How can a small helical protein cover a patch of exposed hydrophobic side chains while also satisfying the charges and backbone groups around it? That is the problem posed by this site on a DUF1854 domain-containing protein, where strands and loops form a chemically mixed surface.

Target sequence: MTNSPSTLSTPSTPSTPSTSSAASPAFQLVRQPSGRLLFIGANGEQHAGVVPVRAFPLAAPDEGISLVSTEGHELAWVEQLQALPPALRTLLQEELALRDFVPEIRRLKSVSTFATPSIWTVETDRGDTSFVLKGEEDIRRLGRAALLISGSQGVQYSVPDMAALDRASRRLLERFL

Starting binder, a 63-residue minibinder: SKEKRKKLKEALKDLKNYKEEKIEQVAKEQGIEPGEENYKKYYPKIYKNYELLLKVAKKRWGQ

Predicted starting complex, target first:
């Protein structure tokens, strides 16, 4: 099931070389079934496989985003993510997160204690590892079902959907929520 | 050019710190010595993303 592209609830590009529109998009992004982003410029020019790139990944992660073609050319510059239409902003945030290094927890194999600090042993998409959960404040809820967990030494881990974890993992995790 | 040089310096510093954090993250996750070669080995796609970040900063505010 292919979702409507985040910018395609409006019927296709208005004739966007028009100079009268302050709200007309300078570009559109469409996530293709392959998972790649298709860039559509104001002139209708298309570039598949566009990658968003942060210029200031630590100091200003939501400012200065370059959209780069497969040839390495900047196709667009986004000054601030928050200024984008919500659908386009969400799409870019999703792609940036996929390109960041955040291991995804697939199983919570054990915890040393149900009080913090607690040593968590987890299976991730990057292999098995352990970290110290220093306090419950290091578990940050993102939306309805996603978690971002800050482990020891600054490594972050994600749980994209708590409901997708196996029952044993959910039972352990819920003791800290 | 003065403002461009300042922006480039800021971006390069931020990118260097970002890479160092990822190198430490890989070393901890894999139980290995920290190092750029281990980062490249285990996370080649993320390492290429760092190189792209660097190219963007140099092109936008370099020269």
């Amino acid at each position: 099931m292919t979702n409507s592209p985040s910018t395609l609830s409006t019927p296709s590009t208005p004739s966007t070389p028009s100079t009268s529109s302050a709200a007309s998009p300078a570009f559109q992004l469409v996530r293709q079934p392959s998972g790649r982003l298709l860039f559509i410029g104001a002139n209708g020019e298309q570039h598949a496989g566009v990658v968003p790139v942060r210029a200031f990944p630590l100091a200003a992660p939501d400012e200065g985003i370059s959209l780069v073609s497969t040839e390495g050319h900047e196709l667009a510059w986004v000054e601030q993510l928050q200024a984008l239409p919500p659908a386009l902003r969400t799409l870019l945030q999703e792609e940036l997160a996929l390109r960041d290094f955040v291991p995804e927890i697939r199983r919570l194999k054990s915890v040393s204690t149900f009080a913090t600090p607690s040593i968590w042993t987890v299976e991730t998409d990057r292999g098995d590892t352990s970290f110290v959960l220093k306090g419950e404040e290091d578990i940050r809820r993102l939306g309805r079902a996603a978690l971002l967990i800050s482990g020891s030494q600054g490594v972050q881990y994600s749980v994209p959907d708590m409901a997708a974890l196996d029952r044993a993992s959910r039972r352990l995790l819920e003791r800290f929520l | 050019s003065k403002e461009k040089r300042k922006k480039l310096k800021e971006a390069l510093k931020d990118l260097k710190n970002y890479k160092e954090e990822k190198i430490e993250q890989v070393a901890k996750e894999q139980g290995i010595e920290p190092g750029e070669e281990n980062y490249k080995k285990y996370y080649p796609k993320i390492y290429k993303n760092y190189e792209l970040l660097l190219k963007v900063a140099k092109k936008r505010w370099g020269q």

All structures and binding effects here are computed, not measured, and may be mistaken. Each trial makes one or two replacements in the template, meaning the best binder so far, and is compared with it.

## Trial 1: position 53

Leu53, in the binder's third helix, rests on target Val53 and Arg54. Would I regret ordering leucine 53 to isoleucine?

No, predicted binding improves, and this variant becomes the template. Ile53 keeps both partners and adds target Ala55 and Pro57. Elsewhere, binder Val56 gains target Val53, while binder Leu15 and Leu52 lose target Pro57 and Val68, respectively. Branching closer to the backbone probably fits this surface better.

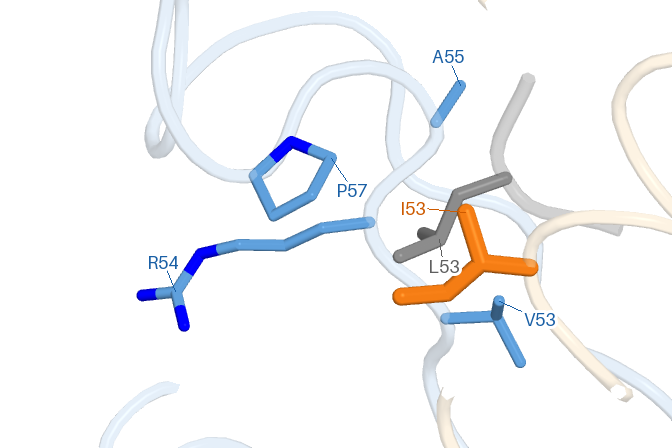
Leucine 53 to isoleucine, with the old side chain gray, the new one orange, and target Val53, Arg54, Ala55 and Pro57 blue. These views use one predicted model apiece and draw its polar contacts as dashes; the discussion ignores those that don't recur across predictions.

## Trial 2: positions 43 and 56

Binder loop residue Tyr43 touches target Phe101, and binder Val56 touches target Val53 and Ser66. How do tyrosine 43 to phenylalanine and valine 56 to phenylalanine affect complex formation?

It is predicted to be disfavoured. Binder Phe43 moves to target Val102 and Leu148, and binder Phe56 to target Val68, His73 and Glu74. The ring may be too large for valine's place, though either replacement could be responsible.

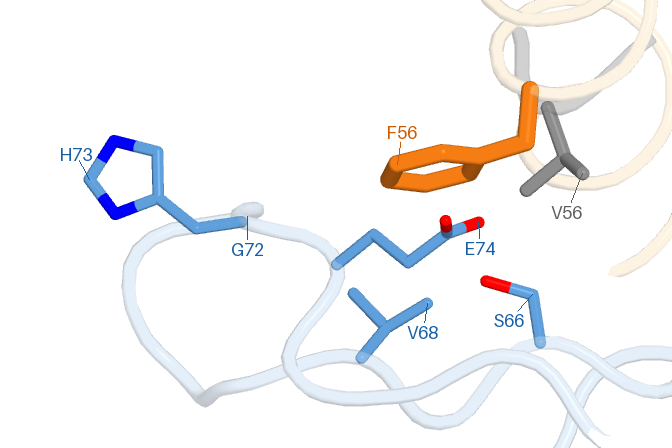
Valine 56 to phenylalanine near target Val68, His73 and Glu74, with the old binder laid onto the new pose.

## Trial 3: positions 14 and 46

Asp14, in the binder's first helix, lies against target Phe56, Leu58 and Ala59, hydrogen bonding to the backbone of the last two. Binder Ile46 touches target Asp100 and Phe101. Do aspartate 14 to glutamate and isoleucine 46 to methionine make a stronger or weaker binder?

Much weaker, by prediction, with no reliable bound arrangement. Glutamate keeps the charge but may overshoot the backbone groups that aspartate reaches. The methionine's share is unknown.

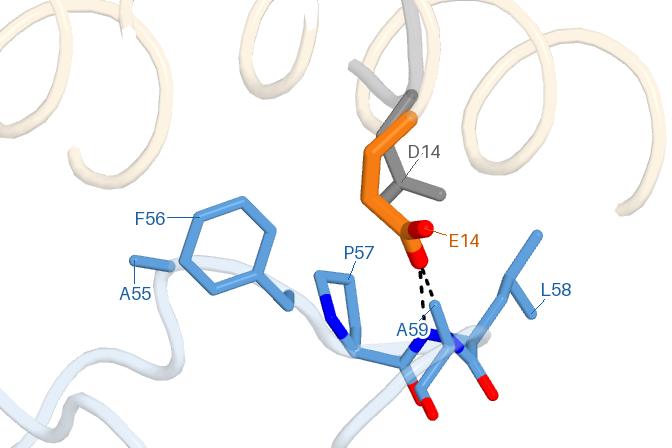
Aspartate 14 to glutamate beside target Phe56, Leu58 and Ala59.

## Trial 4: positions 18 and 30

Binder Tyr18 covers target Pro57 and Leu58 and hydrogen bonds to target Asp100, while binder Gln30 has no steady partner. What are tyrosine 18 to glutamine and glutamine 30 to arginine likely to do to binding?

They are expected to diminish it greatly. Gln18 still touches Pro57 and Leu58 but lacks the hydrogen bond, and Arg30 only grazes target Arg126. Binder Glu21 leaves Leu58, and binder Lys22 loses its salt bridge to Asp100. Losing the broad aromatic face is a plausible cause.

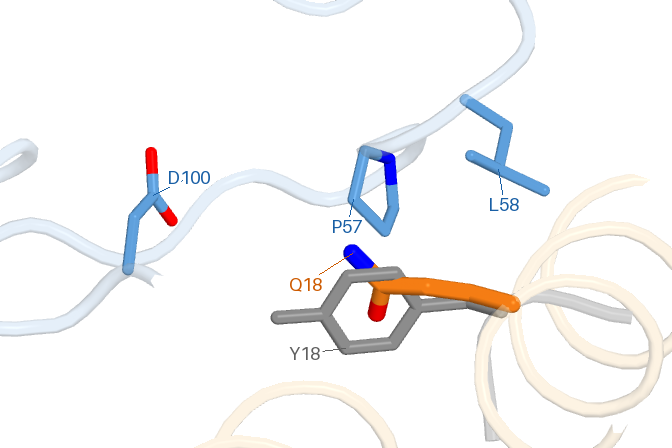
Tyrosine 18 to glutamine beside target Pro57, Leu58 and Asp100.

## Trial 5: positions 45 and 56

Binder Lys45 makes no lasting contact, and binder Val56 sits on target Val53 and Ser66. Would lysine 45 to isoleucine and valine 56 to leucine help or hurt the interaction?

They hurt it in the model. Ile45 reaches target Gly154 and Gln156, while Leu56 keeps Ser66 but trades Val53 for target Ala55 and Trp77. The added contacts may not make up for valine's compact fit.

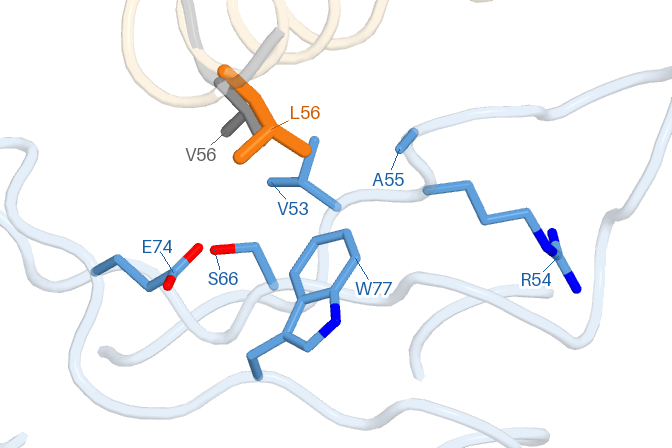
Valine 56 to leucine near target Val53, Ala55, Ser66 and Trp77, with the old binder laid onto the new pose.

## Trial 6: position 14

Binder Asp14 hydrogen bonds to the target backbone at Leu58 and Ala59. Is aspartate 14 to proline an order I would regret?

Probably, since predicted binding gets far worse and no dependable complex emerges. Proline cannot reproduce those bonds and may also distort the first helix.

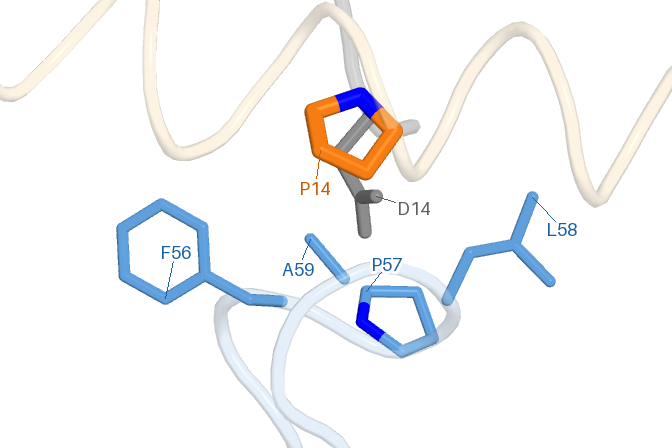
Aspartate 14 to proline, laid onto the earlier pose beside target Phe56, Leu58 and Ala59.

## Trial 7: positions 18 and 22

Binder Tyr18 and Lys22 both engage target Asp100, and the tyrosine also covers target Pro57 and Leu58. What do tyrosine 18 to glutamate and lysine 22 to histidine mean for complex formation?

It is predicted to be strongly disfavoured, and the binder cannot be placed with confidence. The pair removes a ring, puts an acid near Asp100 and largely neutralises its positive partner, so both lost packing and repulsion may contribute.

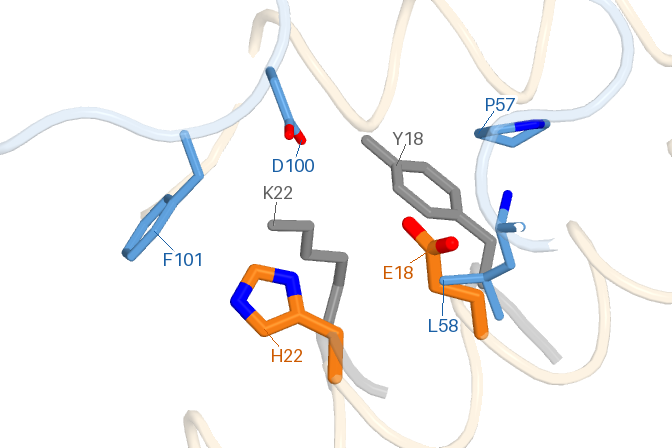
Tyrosine 18 to glutamate and lysine 22 to histidine, laid onto the earlier pose near target Pro57, Leu58 and Asp100.

## Trial 8: positions 25 and 52

Binder Gln25 touches target Phe101, and binder Leu52 touches target Val53. With glutamine 25 to isoleucine and leucine 52 to tryptophan, would you call the binder stronger or weaker?

Neither: predicted binding is comparable, and the template stays. Trp52 spreads across target Val51, Val53 and Val68, but Ile25 has no steady partner and binder Glu21 leaves target Leu58. Gains and losses may cancel.

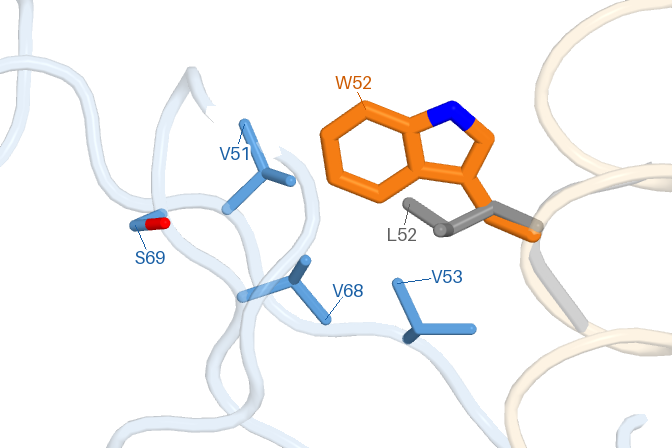
Leucine 52 to tryptophan near target Val51, Val53 and Val68, with the old binder laid onto the new pose.

## Trial 9: position 11

Binder Ala11 sits against target Phe56. What is alanine 11 to methionine likely to do to binding?

Diminish it, according to the prediction. Met11 adds target Ala55, but binder Ile53 loses target Pro57 and binder Val56 loses target Val53. Extra bulk on the first helix seems to disturb the seating of the third.

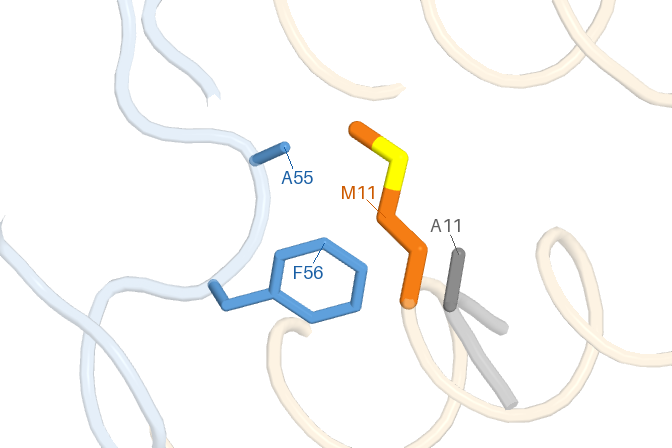
Alanine 11 to methionine beside target Ala55 and Phe56.

## Trial 10: positions 14 and 18

Binder Asp14 and Tyr18 share the target loop around Leu58, and both make hydrogen bonds to the target. Would aspartate 14 to leucine and tyrosine 18 to isoleucine help or hurt?

They are predicted to hurt badly, leaving no trustworthy binding position. Neither new side chain can hydrogen bond, so hydrophobicity alone appears insufficient at this loop.

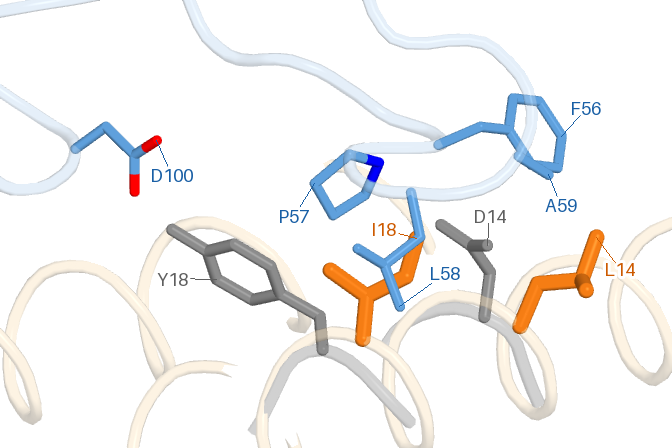
Aspartate 14 to leucine and tyrosine 18 to isoleucine, laid onto the earlier pose near target Pro57, Leu58 and Ala59.

## Trial 11: positions 56 and 61

Binder Val56 meets target Val53 and Ser66, while binder Trp61 nestles against target Ala55, Phe56 and Trp77. Would I regret ordering valine 56 to phenylalanine with tryptophan 61 to isoleucine?

Very likely, as modelled binding is far worse and no convincing complex forms. Crowding at binder position 56 may compound the loss of a broad ring at 61.

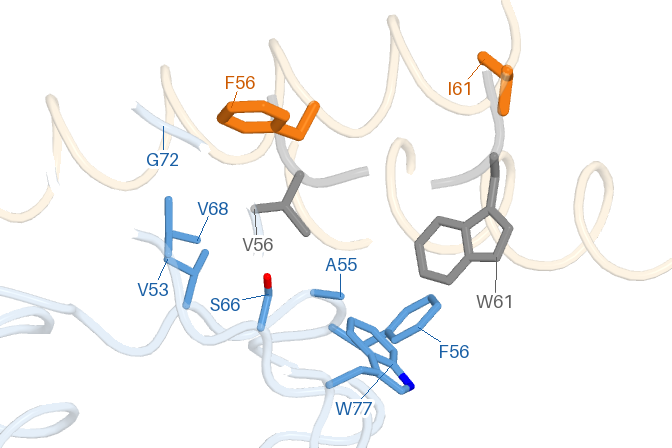
Valine 56 to phenylalanine and tryptophan 61 to isoleucine, laid onto the earlier pose near target Val53, Phe56 and Trp77.

## Trial 12: positions 14 and 17

Binder Asp14 holds the target backbone at Leu58 and Ala59, whereas binder Asn17 merely brushes Leu58. How does complex formation respond to aspartate 14 to methionine and asparagine 17 to serine?

It is predicted to be heavily disfavoured, with the binder's placement uncertain. Given Asn17's marginal contact, the missing carboxylate is the likelier cause.

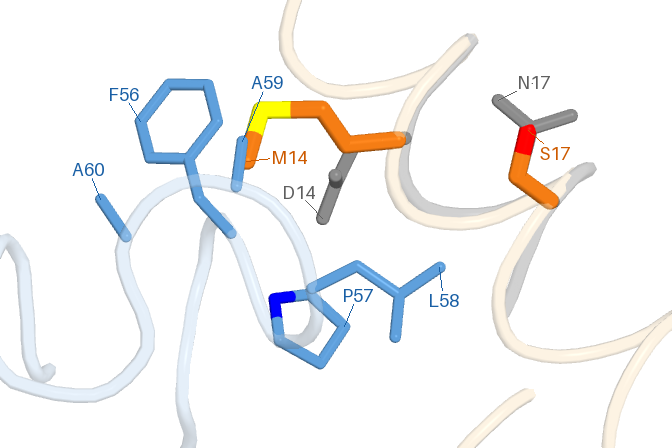
Aspartate 14 to methionine and asparagine 17 to serine, laid onto the earlier pose near target Leu58 and Ala59.

## Trial 13: positions 35 and 49

Gly35, in a binder loop, has no steady target contact, and binder Asn49 hydrogen bonds to the backbone of target Arg99. Do glycine 35 to serine and asparagine 49 to glutamate give a stronger or weaker binder?

Stronger, by prediction, and both enter the template. Glu49 forms a salt bridge with Arg99, while Ser35 still lacks a partner. The charge pair probably explains the gain, although it is not tested alone.

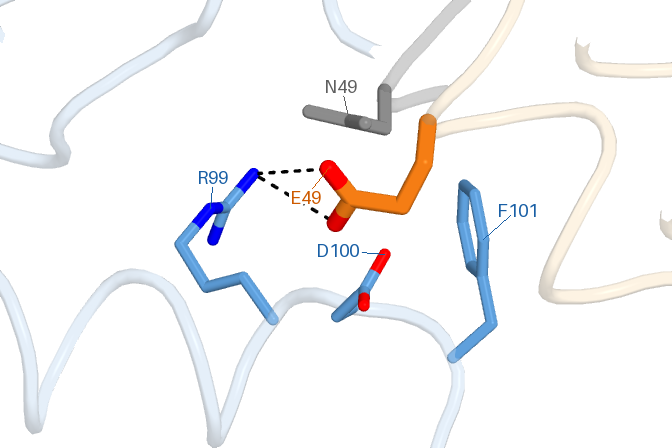
Asparagine 49 to glutamate beside target Arg99, Asp100 and Phe101.

## Trial 14: positions 59 and 61

Binder Lys59 hydrogen bonds to the backbone of target Gly72, and binder Trp61 touches target Ala55, Phe56 and Trp77. What are lysine 59 to glutamate and tryptophan 61 to phenylalanine likely to do?

They are expected to diminish binding. Glu59 loses contact, although binder Lys55 takes over the bond to Gly72. Phe61 keeps both aromatic partners but misses Ala55. The smaller ring or the reversed charge could account for the decline.

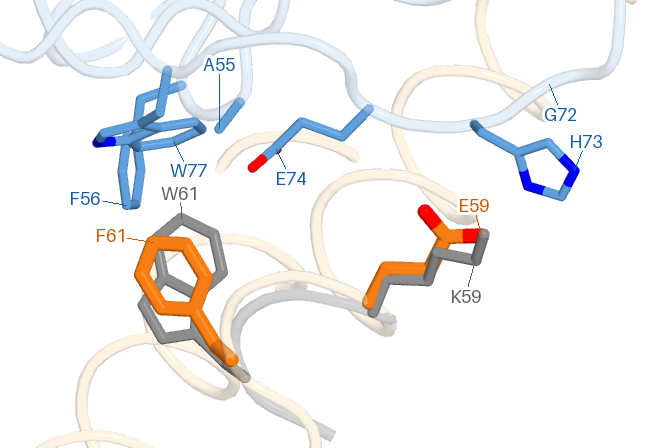
Tryptophan 61 to phenylalanine and lysine 59 to glutamate near target Ala55, Phe56, Gly72 and Trp77.

## Trial 15: positions 14 and 45

Binder Lys45 now forms a salt bridge with target Glu104, and binder Asp14 still bonds to target Leu58 and Ala59. Would aspartate 14 to proline and lysine 45 to histidine help or hurt?

They hurt severely in the prediction, which finds no credible bound position. Proline alone does similar damage in trial 6, so little can be inferred about the histidine.

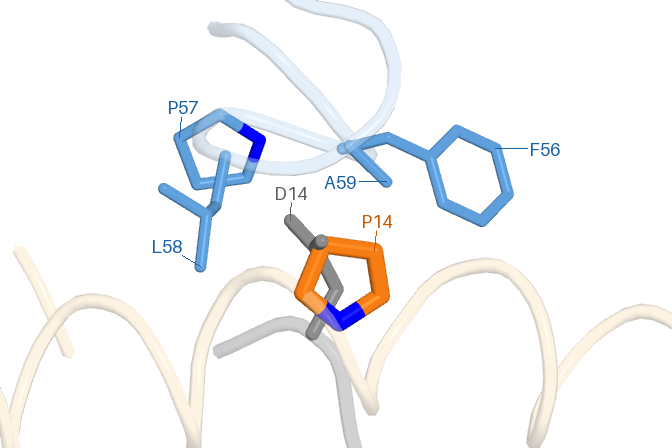
Aspartate 14 to proline, laid onto the earlier pose near target Pro57, Leu58 and Ala59.

## Trial 16: positions 11 and 49

Binder Ala11 touches target Phe56, and binder Glu49 pairs with target Arg99. Would I regret ordering alanine 11 to leucine with glutamate 49 to aspartate?

Probably, because predicted binding falls sharply. Leu11 adds target Ala55, and Asp49 keeps the salt bridge and touches target Val53, but the binder shifts. Its Tyr18, Ile53 and Val56 lose their links to target Asp100, Pro57 and Val53, respectively. The resemblance to trial 9 suggests crowding at position 11, though the shorter acid may contribute.

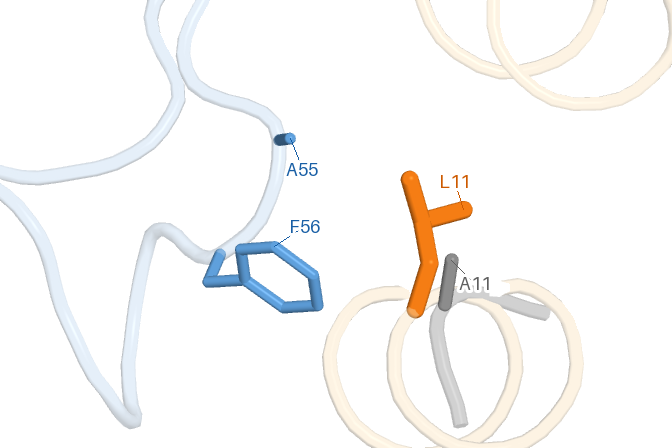
Alanine 11 to leucine beside target Ala55 and Phe56.

## Trial 17: positions 56 and 60

Binder Val56 rests on target Val53 and Ser66, while binder Arg60 forms a salt bridge with target Glu74 and leans on target Trp77. What would you predict for complex formation after valine 56 to asparagine and arginine 60 to asparagine?

It is computed to be strongly disfavoured, with no well-defined arrangement. Short, neutral and polar, asparagine probably replaces neither valine's hydrophobic packing nor arginine's reach and charge.

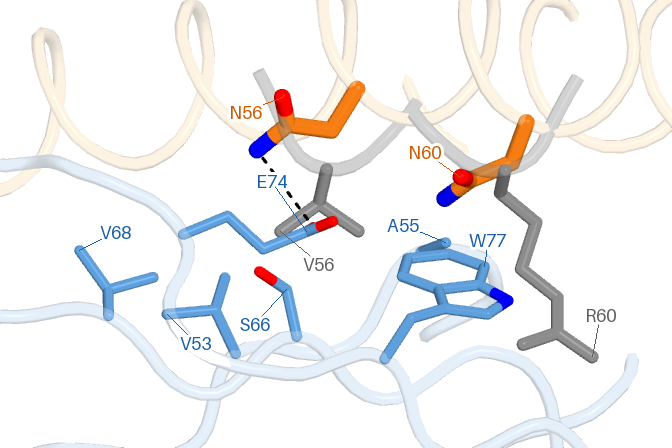
Valine 56 to asparagine and arginine 60 to asparagine near target Val53, Ser66, Glu74 and Trp77.

## Trial 18: positions 14 and 56

Binder Asp14 bonds to target Leu58 and Ala59, and binder Val56 meets target Val53 and Ser66. Is the binder stronger or weaker with aspartate 14 to asparagine and valine 56 to arginine?

Far weaker in the model, and its position is unresolved. Neutral asparagine may hold the backbone less well than aspartate, and a long, charged arginine may not suit valine's small site. The two effects cannot be separated.

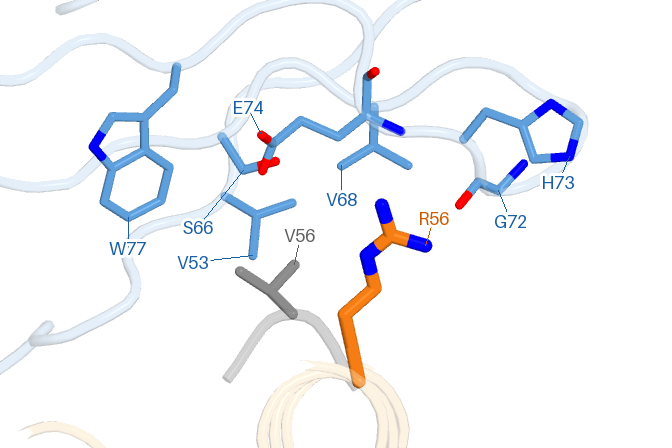
Valine 56 to arginine, laid onto the earlier pose near target Val53, Ser66 and Glu74.

## Trial 19: positions 26 and 43

In this template, binder Tyr43 lies against target Arg126, which binder Val26 only skims. What are valine 26 to proline and tyrosine 43 to tryptophan likely to do to binding?

They are predicted to enhance it, and both are kept. Neither new residue touches the target steadily, and binder Tyr18 loses its hydrogen bond to target Asp100. The contacts do not explain this improvement.

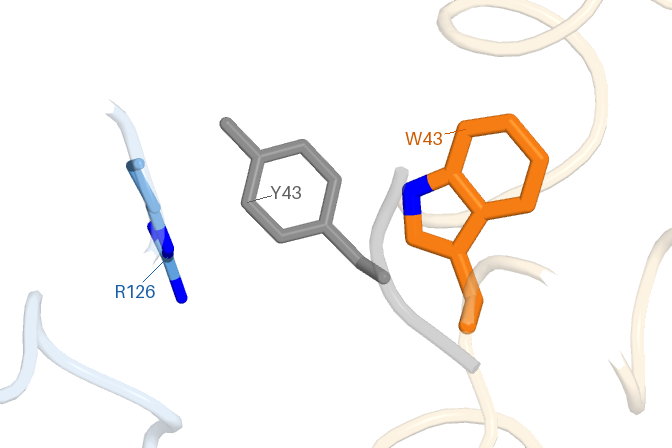
Tyrosine 43 to tryptophan, shown with target Arg126.

## The resulting design

The best design comes from trial 19 and is predicted to bind far better than the start. It carries Pro26, Ser35, Trp43, Glu49 and Ile53.

Final sequence: SKEKRKKLKEALKDLKNYKEEKIEQPAKEQGIEPSEENYKKYWPKIYKEYELILKVAKKRWGQ

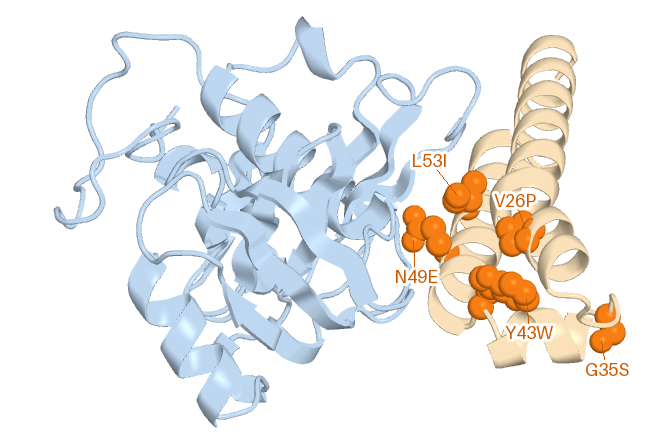
The whole final complex, with the target pale blue, the binder pale orange and side chains that differ from the start as orange spheres.

## What this target wants

On the binder's first helix, the predictions favour a small Ala11 against target Phe56, a short acidic Asp14 at the backbone of target Leu58 and Ala59, and an aromatic Tyr18 over target Pro57 and Leu58. That tyrosine's ring seems to matter more than its hydrogen bond, which the best design lacks.

On the third helix, they favour compact, branched Ile53 and Val56 around target Val53, and a broad Trp61 against target Ala55, Phe56 and Trp77. Binder Ile46 and Leu52 add hydrophobic contact with target Phe101 and Val53, and position 52 appears to tolerate a larger ring. Around this core, binder Lys45, Glu49 and Arg60 pair with target Glu104, Arg99 and Glu74, respectively.

The predictions argue against replacing binder Asp14, enlarging Ala11 or Val56, giving up the rings of Tyr18 and Trp61, or removing the charge of Arg60. Among these warnings, only proline at 14 and methionine at 11 are tested alone, so the rest are inferences from paired replacements.